The target is a putative peptidoglycan-binding domain-containing protein from Lysobacter.

Target sequence: MKREQAEVIYLKRYWEPKGFCAIENLRTALMIYDWTITSGKAVREVQIVLAEEFSKNVPINNSMGKRTIDAINSVEDQGLLVQRIAVARKRYYTALTVDKDGRPNAKVKFLKGWHNRVDDCLRVSP

Starting minibinder sequence: MSELERKLEKLAKEAERVIDELEKAGELFAAEVLFINLQEVKRDVEEWVETGKISPRQLLENVKNEMEFSLRHAPSLKRIVEEIERYVNQ

Predicted complex (target, then binder):
């Protein structure tokens, strides 16, 4: 099975149960979904962006429920939304490279690769 | 240190070992994902120890959610999570 076919099967298997099929803009859906693959708090961080930067009334509960999906779809400028999510995602990764005392941990070496992954999601056609 | 804390520390140590194994095997994406998940878990455990604002059951659910994708690749981590779950549910 080719990589693209495996990725479609993987997205369908995990995308549908988590509600991502209801997100209308494909690039926004892929950015958020890809973040959820790597990070257990990704939905919570998206909810914070929606509430703080787009003034949406959304619960901060780390659950991709109807209110969160509706809030995502209600943003008029989806290009801006995906850009603000990308910024939050990069900040999230950067924060994971320091301990509670602010000292870099040994895995700071992965940060460039993580940022590149975010940029790859941004390159998906609008 | 409580018994739950000891079990969570066991999980963290095994995760670090698995990260190193994955890196050596060239499985860099899986290693990076597990590293991220481990940092998320460590922060949740630290918050739980310092504040006690979430229950052990809620902490376990957070850990399982954060490590969901990594547990598919690591039977030893899955076994430790199951051990923690049995402890929390007794």
């Amino acid at each position: 099975m080719k990589r693209e076919q495996a990725e479609v099967i993987y997205l369908k298997r995990y995308w549908e149960p988590k509600g991502f099929c209801a997100i209308e803009n494909l690039r926004t859906a892929l950015m958020i979904y890809d973040w959820t693959i790597t990070s257990g708090k990704a939905v919570r961080e998206v909810q914070i962006v929606l509430a703080e930067e787009f003034s949406k009334n959304v619960p901060i509960n780390n659950s991709m429920g109807k209110r969160t999906i509706d809030a995502i779809n209600s943003v008029e400028d989806q290009g801006l939304l995906v850009q603000r999510i990308a910024v939050a995602r990069k900040r999230y990764y950067t924060a994971l490279t320091v301990d509670k005392d602010g000292r870099p941990n040994a895995k700071v070496k992965f940060l460039k690769g993580w940022h590149n992954r975010v940029d790859d999601c941004l390159r998906v056609s609008p | 240190m409580s018994e739950l804390e000891r079990k969570l520390e066991k999980l963290a140590k095994e995760a670090e070992r698995v990260i190193d194994e994955l890196e050596k095997a060239g499985e860099l994406f899986a290693a990076e994902v597990l590293f991220i998940n481990l940092q998320e878990v460590k922060r949740d455990v630290e918050e739980w120890v310092e504040t006690g604002k979430i229950s052990p059951r809620q902490l376990l659910e957070n850990v399982k959610n954060e490590m969901e994708f990594s547990l598919r690749h690591a039977p030893s981590l899955k076994r430790i999570v199951e051990e923690i779950e049995r402890y929390v549910n007794q």

All structures and effects described here come from computation, and none has been measured by experiment.

What does changing the binder's Phe35 to Asp do to affinity for the target?

Prediction: It reduces it sharply. From the binder's second helix, Phe35 rests against the target's Asn105, Lys107, Phe110 and Trp114. With Asp there, the candidate finds no reliable placement. A short, charged side chain is probably a poor substitute for a ring beside these aromatic residues. The starting design remains the incumbent.

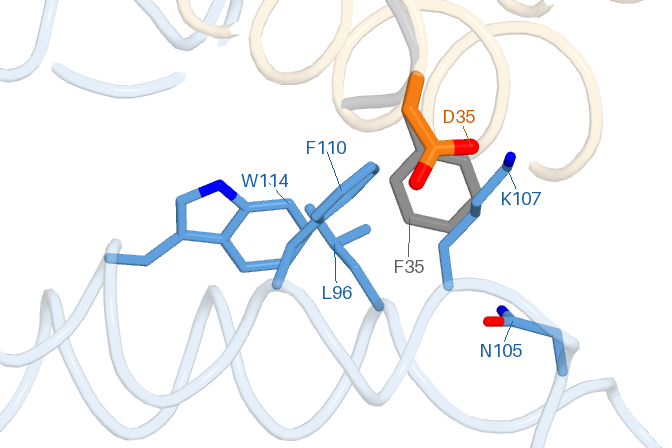
Phe35 to Asp, laid onto the incumbent's pose, with the old side chain gray, the new one orange and the target's Leu96, Asn105, Lys107, Phe110 and Trp114 blue. Dashes in these pictures mark polar contacts in a single prediction; the text counts only contacts that most of the models share.

Good or bad for binding: Phe35 to Tyr?

Prediction: Neither, and the incumbent stays. Tyr keeps contact with the target's Lys107 and Trp114, loses Phe110, and forms hydrogen bonds to Asn105 and the Leu96 backbone. The site seems to accept a hydroxyl on the ring, with gains and losses roughly cancelling.

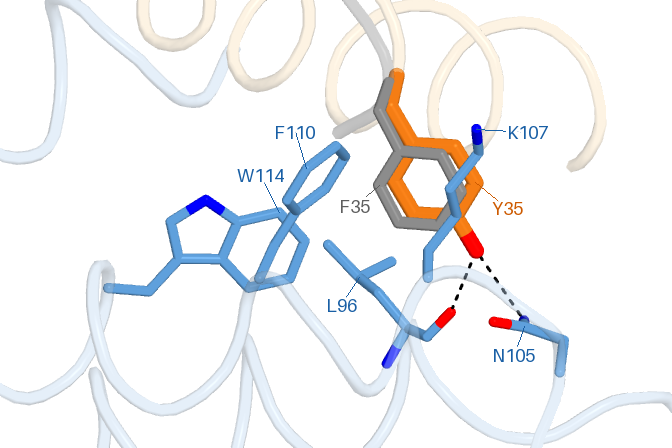
Phe35 to Tyr, with the target's Leu96, Asn105, Lys107, Phe110 and Trp114.

Is a candidate with Gln39 to Ala and Arg72 to Trp expected to improve on the incumbent?

Prediction: No, it is a step backward. Gln39, in the second helix, lies against the target's Leu96, while Arg72, in the third, has no lasting contact. The candidate's position on the target is uncertain. Trimming a contact or adding a bulky ring could be responsible, and the pair cannot tell us which.

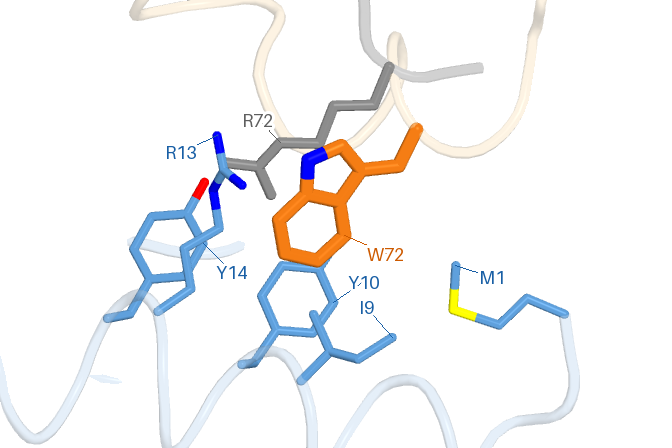
Arg72 to Trp, with the target's Met1, Ile9, Tyr10, Arg13 and Tyr14.

How would you characterise the effect of Arg43 to Lys on binding?

Prediction: Neutral, so the change is not kept. Arg43, in the second helix, touches the target's Leu96 and hydrogen bonds to the backbone of Ala95 and Val98. Lys keeps the charge but makes no consistent contact. Elsewhere, the binder's Ile36 meets the target's Ser39, and the binder's Asn37 loses its hydrogen bond to the target's Thr38 backbone. The arginine's contacts appear dispensable.

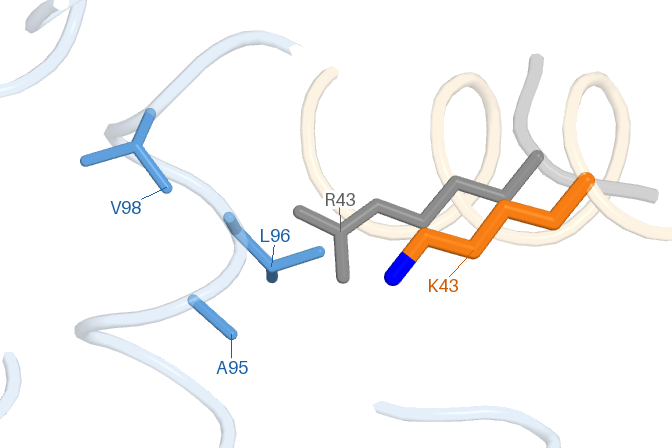
Arg43 to Lys, with the target's Ala95, Leu96 and Val98.

Do Glu40 to Asp and Glu50 to Gln together reduce binding?

Prediction: Yes, greatly. Both sit in the second helix. Glu40 lies against the target's Ser39 and Tyr92 and hydrogen bonds to Tyr92 and the Gly40 backbone, while Glu50 forms a salt bridge with the target's Lys100. No dependable complex emerges for the candidate. Asp may be too short to reach those partners, and Gln removes a charge, but their effects are not separated.

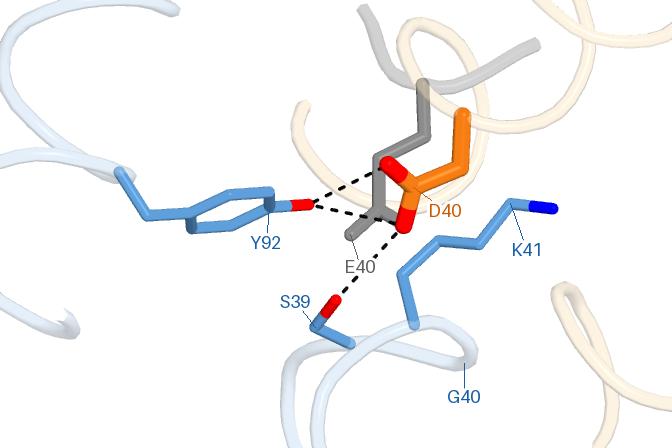
Glu40 to Asp, with the target's Ser39, Gly40, Lys41 and Tyr92.

Would a candidate with only Glu40 to Gln bind better or worse than the incumbent?

Prediction: Much worse. The contacts with the target's Ser39, Gly40 and Tyr92 give way to an uncertain placement. Gln has the reach of Glu but is neutral and swaps an oxygen for a hydrogen bond donor. This suggests that the site needs the carboxylate itself.

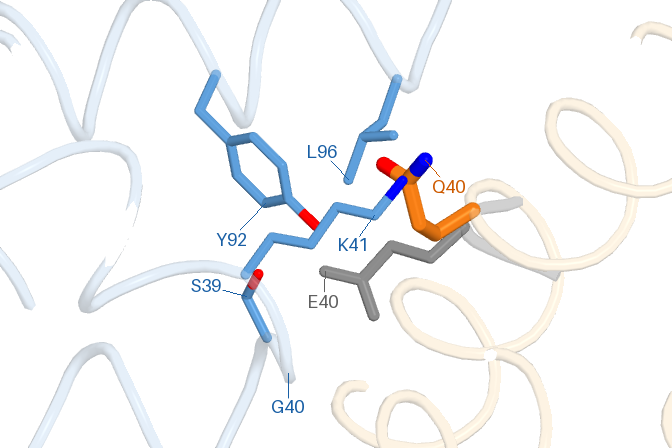
Glu40 to Gln, with the target's Ser39, Gly40, Lys41, Tyr92 and Leu96.

What do Glu32 to Gly, Phe35 to Tyr and Glu66 to His do to affinity?

Prediction: They reduce it heavily. Glu32, in the second helix, leans on the target's Phe110 and Trp114. Glu66, in the third, touches the target's Gly40 and pairs with Lys41. The candidate has no trustworthy docked structure. Since Tyr35 is tolerated alone, suspicion falls on the other changes or on the combination.

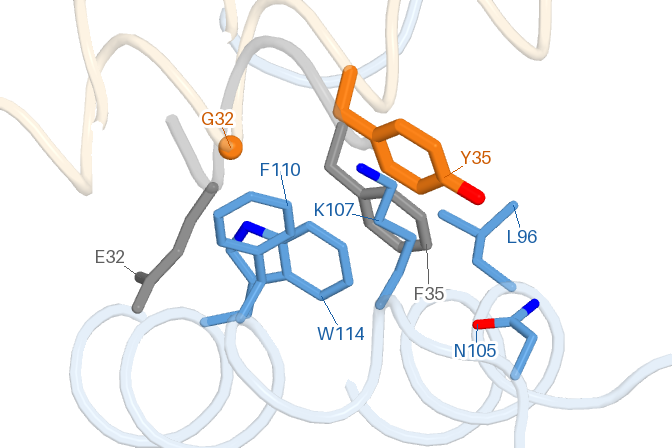
Phe35 to Tyr and Glu32 to Gly, with the target's Leu96, Asn105, Lys107, Phe110 and Trp114.

Good or bad for binding: Phe69 to Tyr?

Prediction: Neither, so Phe stays. From the third helix, Phe69 covers the target's Ile37, a contact that Tyr does not hold. The binder's Ile36 gains the target's Ser39, while the binder's Gln39 and Arg43 let go of the target's Leu96 and Val98 respectively. The contact with Ile37 probably contributes little.

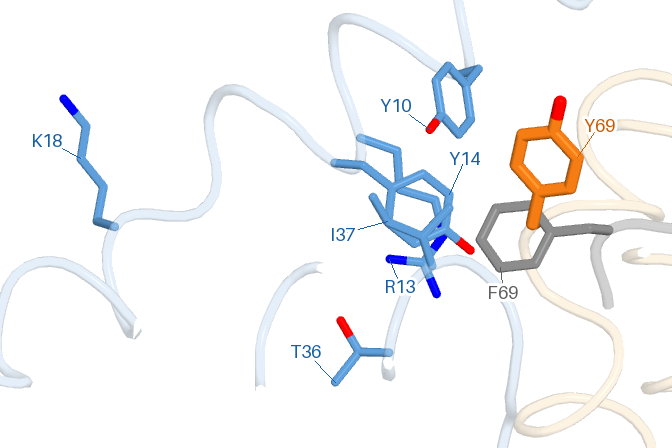
Phe69 to Tyr, with the target's Tyr10, Arg13, Tyr14, Lys18, Thr36 and Ile37.

Is a candidate with Phe35 to Leu, Asp44 to Leu and Glu50 to Arg expected to improve on the incumbent?

Prediction: No, it is a long step backward, and its placement is unresolved. These second-helix changes remove the ring beside the target's Trp114, the acid paired with its Lys41, and the acid paired with its Lys100. Arg50 could also repel that last lysine. Any of these might contribute.

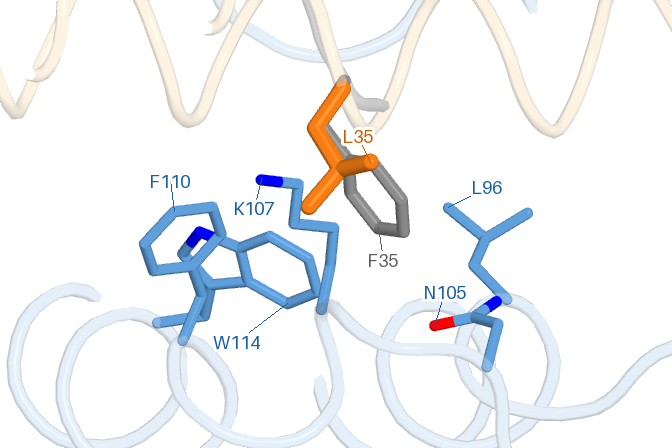
Phe35 to Leu, laid onto the incumbent's pose, with the target's Leu96, Asn105, Lys107, Phe110 and Trp114.

How would you characterise the effect of Glu40 to Asp, Arg43 to Lys and Glu68 to Ala?

Prediction: Very unfavourable, with no convincing bound arrangement. Lys43 is neutral alone, and Glu68, in the third helix, only grazes the target's Lys18. That makes Asp40 the likeliest cause, though it is never tested alone. Both candidates carrying it fare badly, as expected if the acid needs its full length to reach the target's Gly40 and Tyr92.

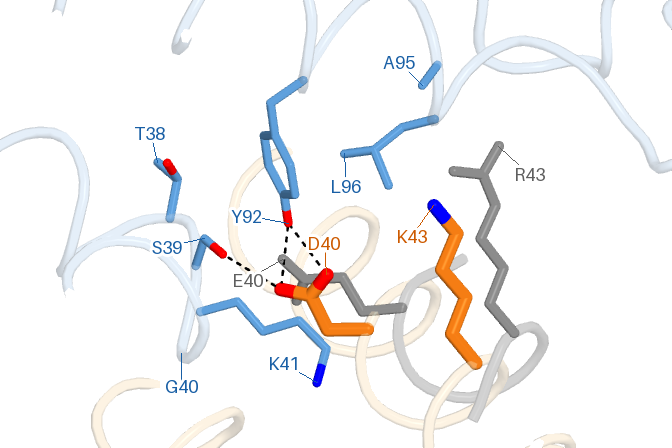
Glu40 to Asp and Arg43 to Lys, with the target's Thr38, Ser39, Gly40, Lys41, Tyr92, Ala95 and Leu96.

Does Asn65 to Gln reduce binding?

Prediction: No, binding holds, and the incumbent stays. Asn65, in the third helix, hydrogen bonds to the backbone of the target's Gly40. The longer Gln bonds to the target's Asn62 instead, apparently an even exchange between loop partners.

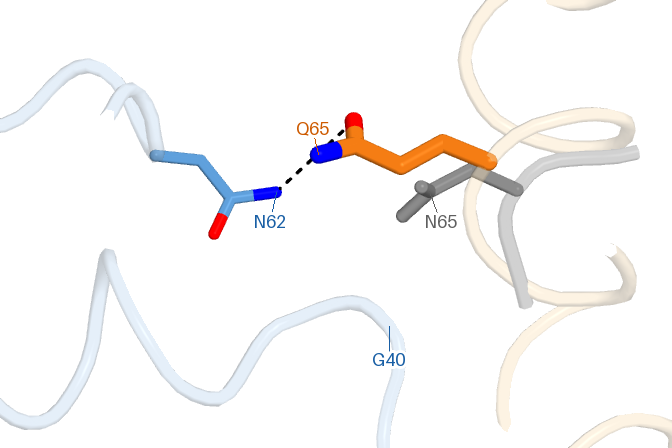
Asn65 to Gln, with the target's Gly40 and Asn62.

Would a candidate with Leu28 to Glu, Glu32 to Gly and Phe35 to Tyr bind better or worse than the incumbent?

Prediction: Much better, and it becomes the incumbent. Leu28, in the second helix, has no regular contact, whereas Glu28 brushes the target's Lys109 and Phe110. Gly32 keeps only a faint touch on the target's Phe110 and Trp114, and the binder's Ala31 now meets Phe110. Tyr35 lies against the target's Leu96 and Lys107 and hydrogen bonds to Asn105 and the Leu96 backbone. The binder's Ile36 gains the target's Ser39, although Asn37 and Arg43 of the binder give up contacts.

Removing the side chain at 32 may let the helix settle closer to the target's rings, while Glu28 may suit the nearby lysine. Yet Gly32 and Tyr35 fare badly with Leu28 and His66, so the credit belongs to the set as a whole.

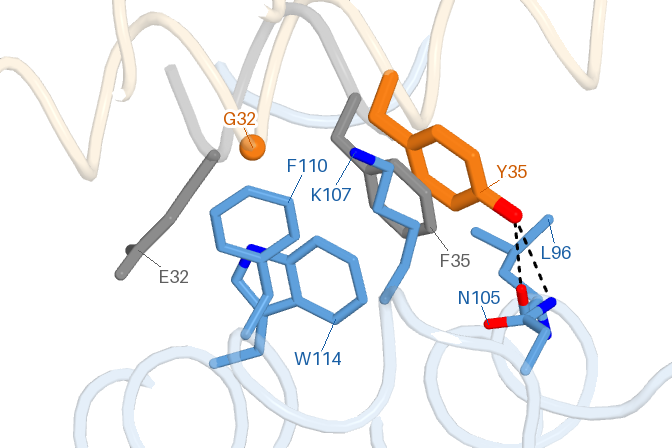
Phe35 to Tyr and Glu32 to Gly, with the target's Leu96, Asn105, Lys107, Phe110 and Trp114.

What does Phe29 to Trp do to affinity?

Prediction: It reduces it. At this second-helix position, both rings touch the target's Thr38 and Arg117, and the binder's Asn37 even recovers its hydrogen bond to the target's Thr38 backbone. The contacts do not explain the decline, though the larger ring may fit less comfortably. Phe stays.

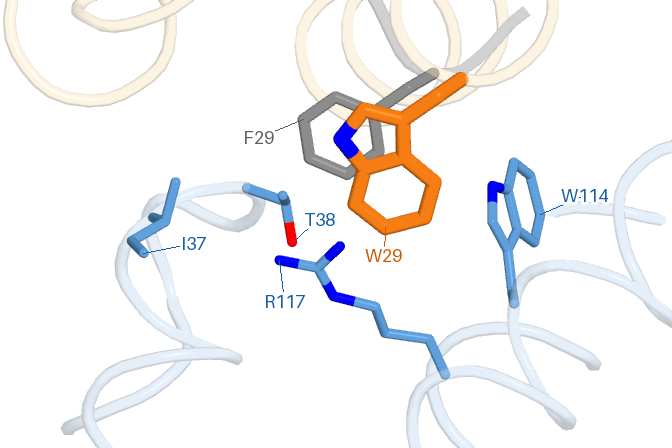
Phe29 to Trp, with the target's Ile37, Thr38, Trp114 and Arg117.

Good or bad for binding: Glu66 to Ser?

Prediction: Good, and this candidate is the new incumbent. Ser gives up the salt bridge with the target's Lys41 and only skims that residue and Gly40. Meanwhile, the binder's Glu40 gains a hydrogen bond to the target's Ser39. A smaller side chain may let this loop sit better against Glu40, outweighing the lost charge pair.

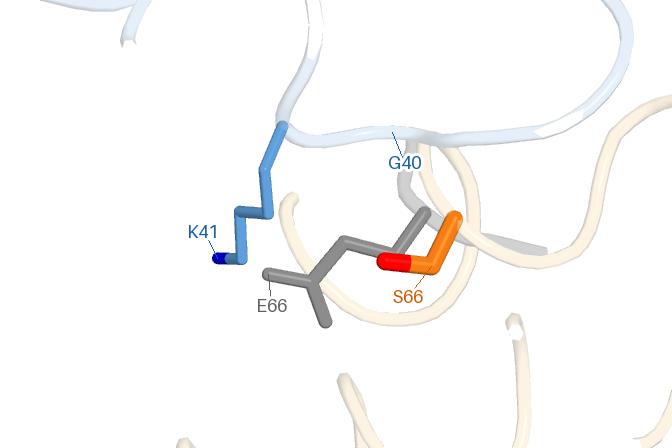
Glu66 to Ser, with the target's Gly40 and Lys41.

Is the binder's Asn62 to Gln expected to improve on the incumbent?

Prediction: No, the two are roughly equal, and Asn stays. Either amide, projecting from the third helix, makes only glancing contact with the target's Lys41. The extra length seems to find nothing useful.

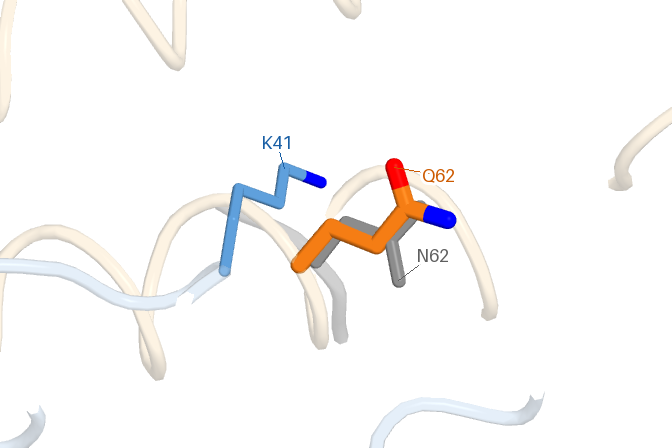
The binder's Asn62 to Gln, with the target's Lys41.

How would you characterise the effect of Ala25 to Glu and Val33 to Thr?

Prediction: Favourable, and both changes enter the incumbent. Position 25, in the first helix, makes no persistent contact before or after. In the second helix, Thr33 rests on the target's Thr38 as the similarly shaped Val does, and the binder's Phe69 regains the target's Ile37. Added negative charge might suit this lysine-rich surface, but the contacts offer no clear explanation and neither change is isolated.

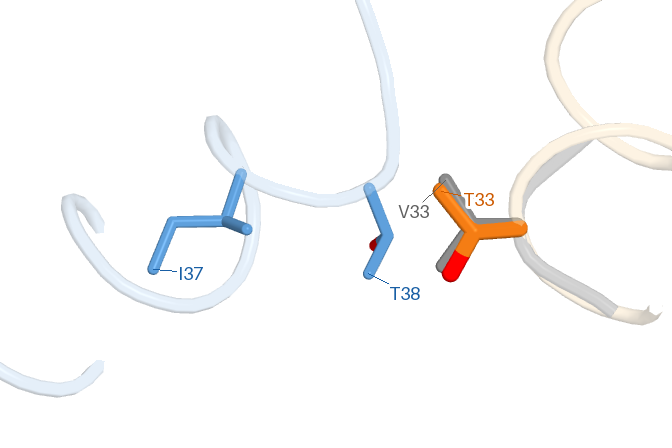
Val33 to Thr, with the target's Ile37 and Thr38.

Does Asp44 to Tyr reduce binding?

Prediction: Yes, severely. The salt bridge with the target's Lys41 becomes simple contact with a ring. The binder's Tyr35 also stops resting against the target's Leu96, and the binder's Ile36 and Glu40 lose, respectively, a contact and a hydrogen bond with the target's Ser39. Lost charge and added bulk probably unsettle the helix well beyond this position.

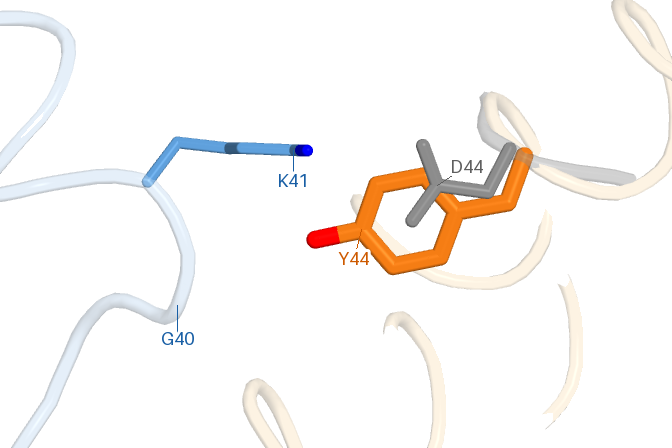
Asp44 to Tyr, with the target's Gly40 and Lys41.

Would a candidate with Phe29 to Gln and Ser66 to Ala bind better or worse than the incumbent?

Prediction: Far worse. Gln29 loses the target's Thr38 and scarcely reaches Arg117, and the binder's Tyr35 no longer nestles against the target's Leu96. Ala66, like Ser, just grazes the target's Gly40. Losing the ring is the more plausible cause, although the missing hydroxyl could matter too.

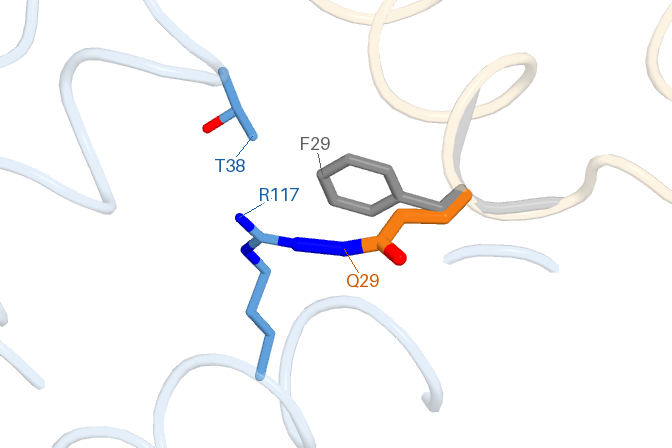
Phe29 to Gln, with the target's Thr38 and Arg117.

What do Tyr35 to Met and Ile36 to His do to affinity?

Prediction: They reduce it greatly, and the candidate cannot be placed with confidence. Met lacks the ring and hydroxyl that Tyr35 presents to the target's Leu96, Asn105, Lys107 and Trp114. Ile36, next along the second helix, sits among the target's Thr38, Ser39, Tyr93, Leu96 and Trp114, a largely nonpolar hollow that polar His may suit poorly. Either change could account for the result.

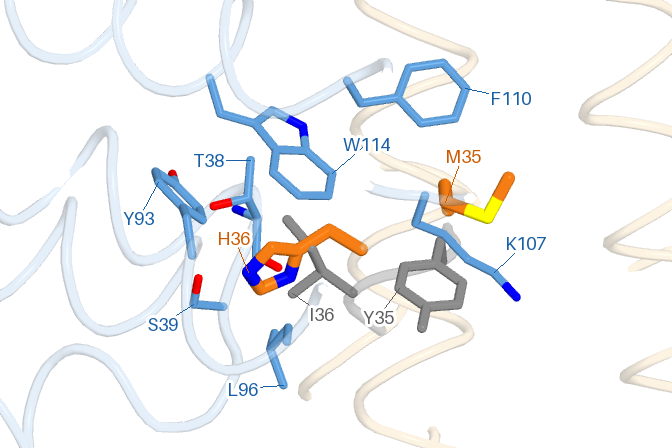
Ile36 to His and Tyr35 to Met, with the target's Thr38, Ser39, Tyr93, Leu96, Lys107, Phe110 and Trp114.

The best design overall carries Ala25 to Glu, Leu28 to Glu, Glu32 to Gly, Val33 to Thr, Phe35 to Tyr and Glu66 to Ser. It is predicted to bind far better than the starting design, and its interface is modelled with confidence.

Final sequence: MSELERKLEKLAKEAERVIDELEKEGEEFAAGTLYINLQEVKRDVEEWVETGKISPRQLLENVKNSMEFSLRHAPSLKRIVEEIERYVNQ

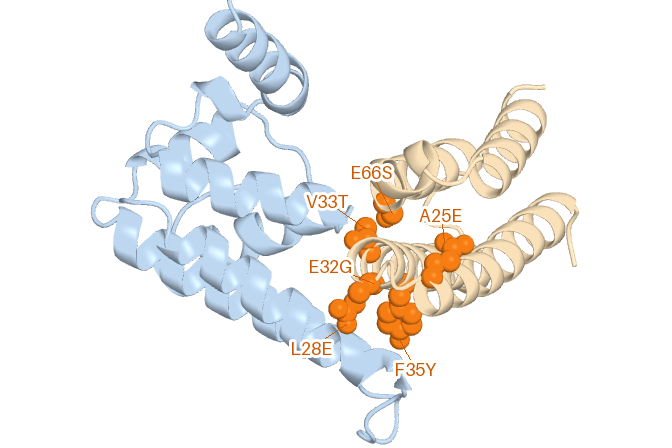
The final complex, with the target pale blue, the binder pale orange and the side chains that differ from the start as orange spheres.

The predictions favour a binder whose second helix carries the interface. They favour Phe at 29 against the target's Thr38 and Arg117, and Phe or Tyr at 35 beside its Lys107 and Trp114. Ile36 fills the hollow by the target's Tyr93 and Leu96, although its importance is not tested alone. At the target's loop around Gly40, the preference is for a full-length acid, Glu40, bonding to Ser39, Gly40 and Tyr92, and for Asp44 paired with the target's Lys41.

Around this core, the predictions favour Ser over Glu at binder position 66, Gly32 in company with Glu28 and Tyr35, and Thr33 together with Glu25. Conservative changes at binder positions 43, 62, 65 and 69 make little difference. The choices to avoid are an acid at 35, a neutral amide or probably a shorter acid at 40, a bulky uncharged residue at 44, and a larger ring or probably a polar side chain at 29.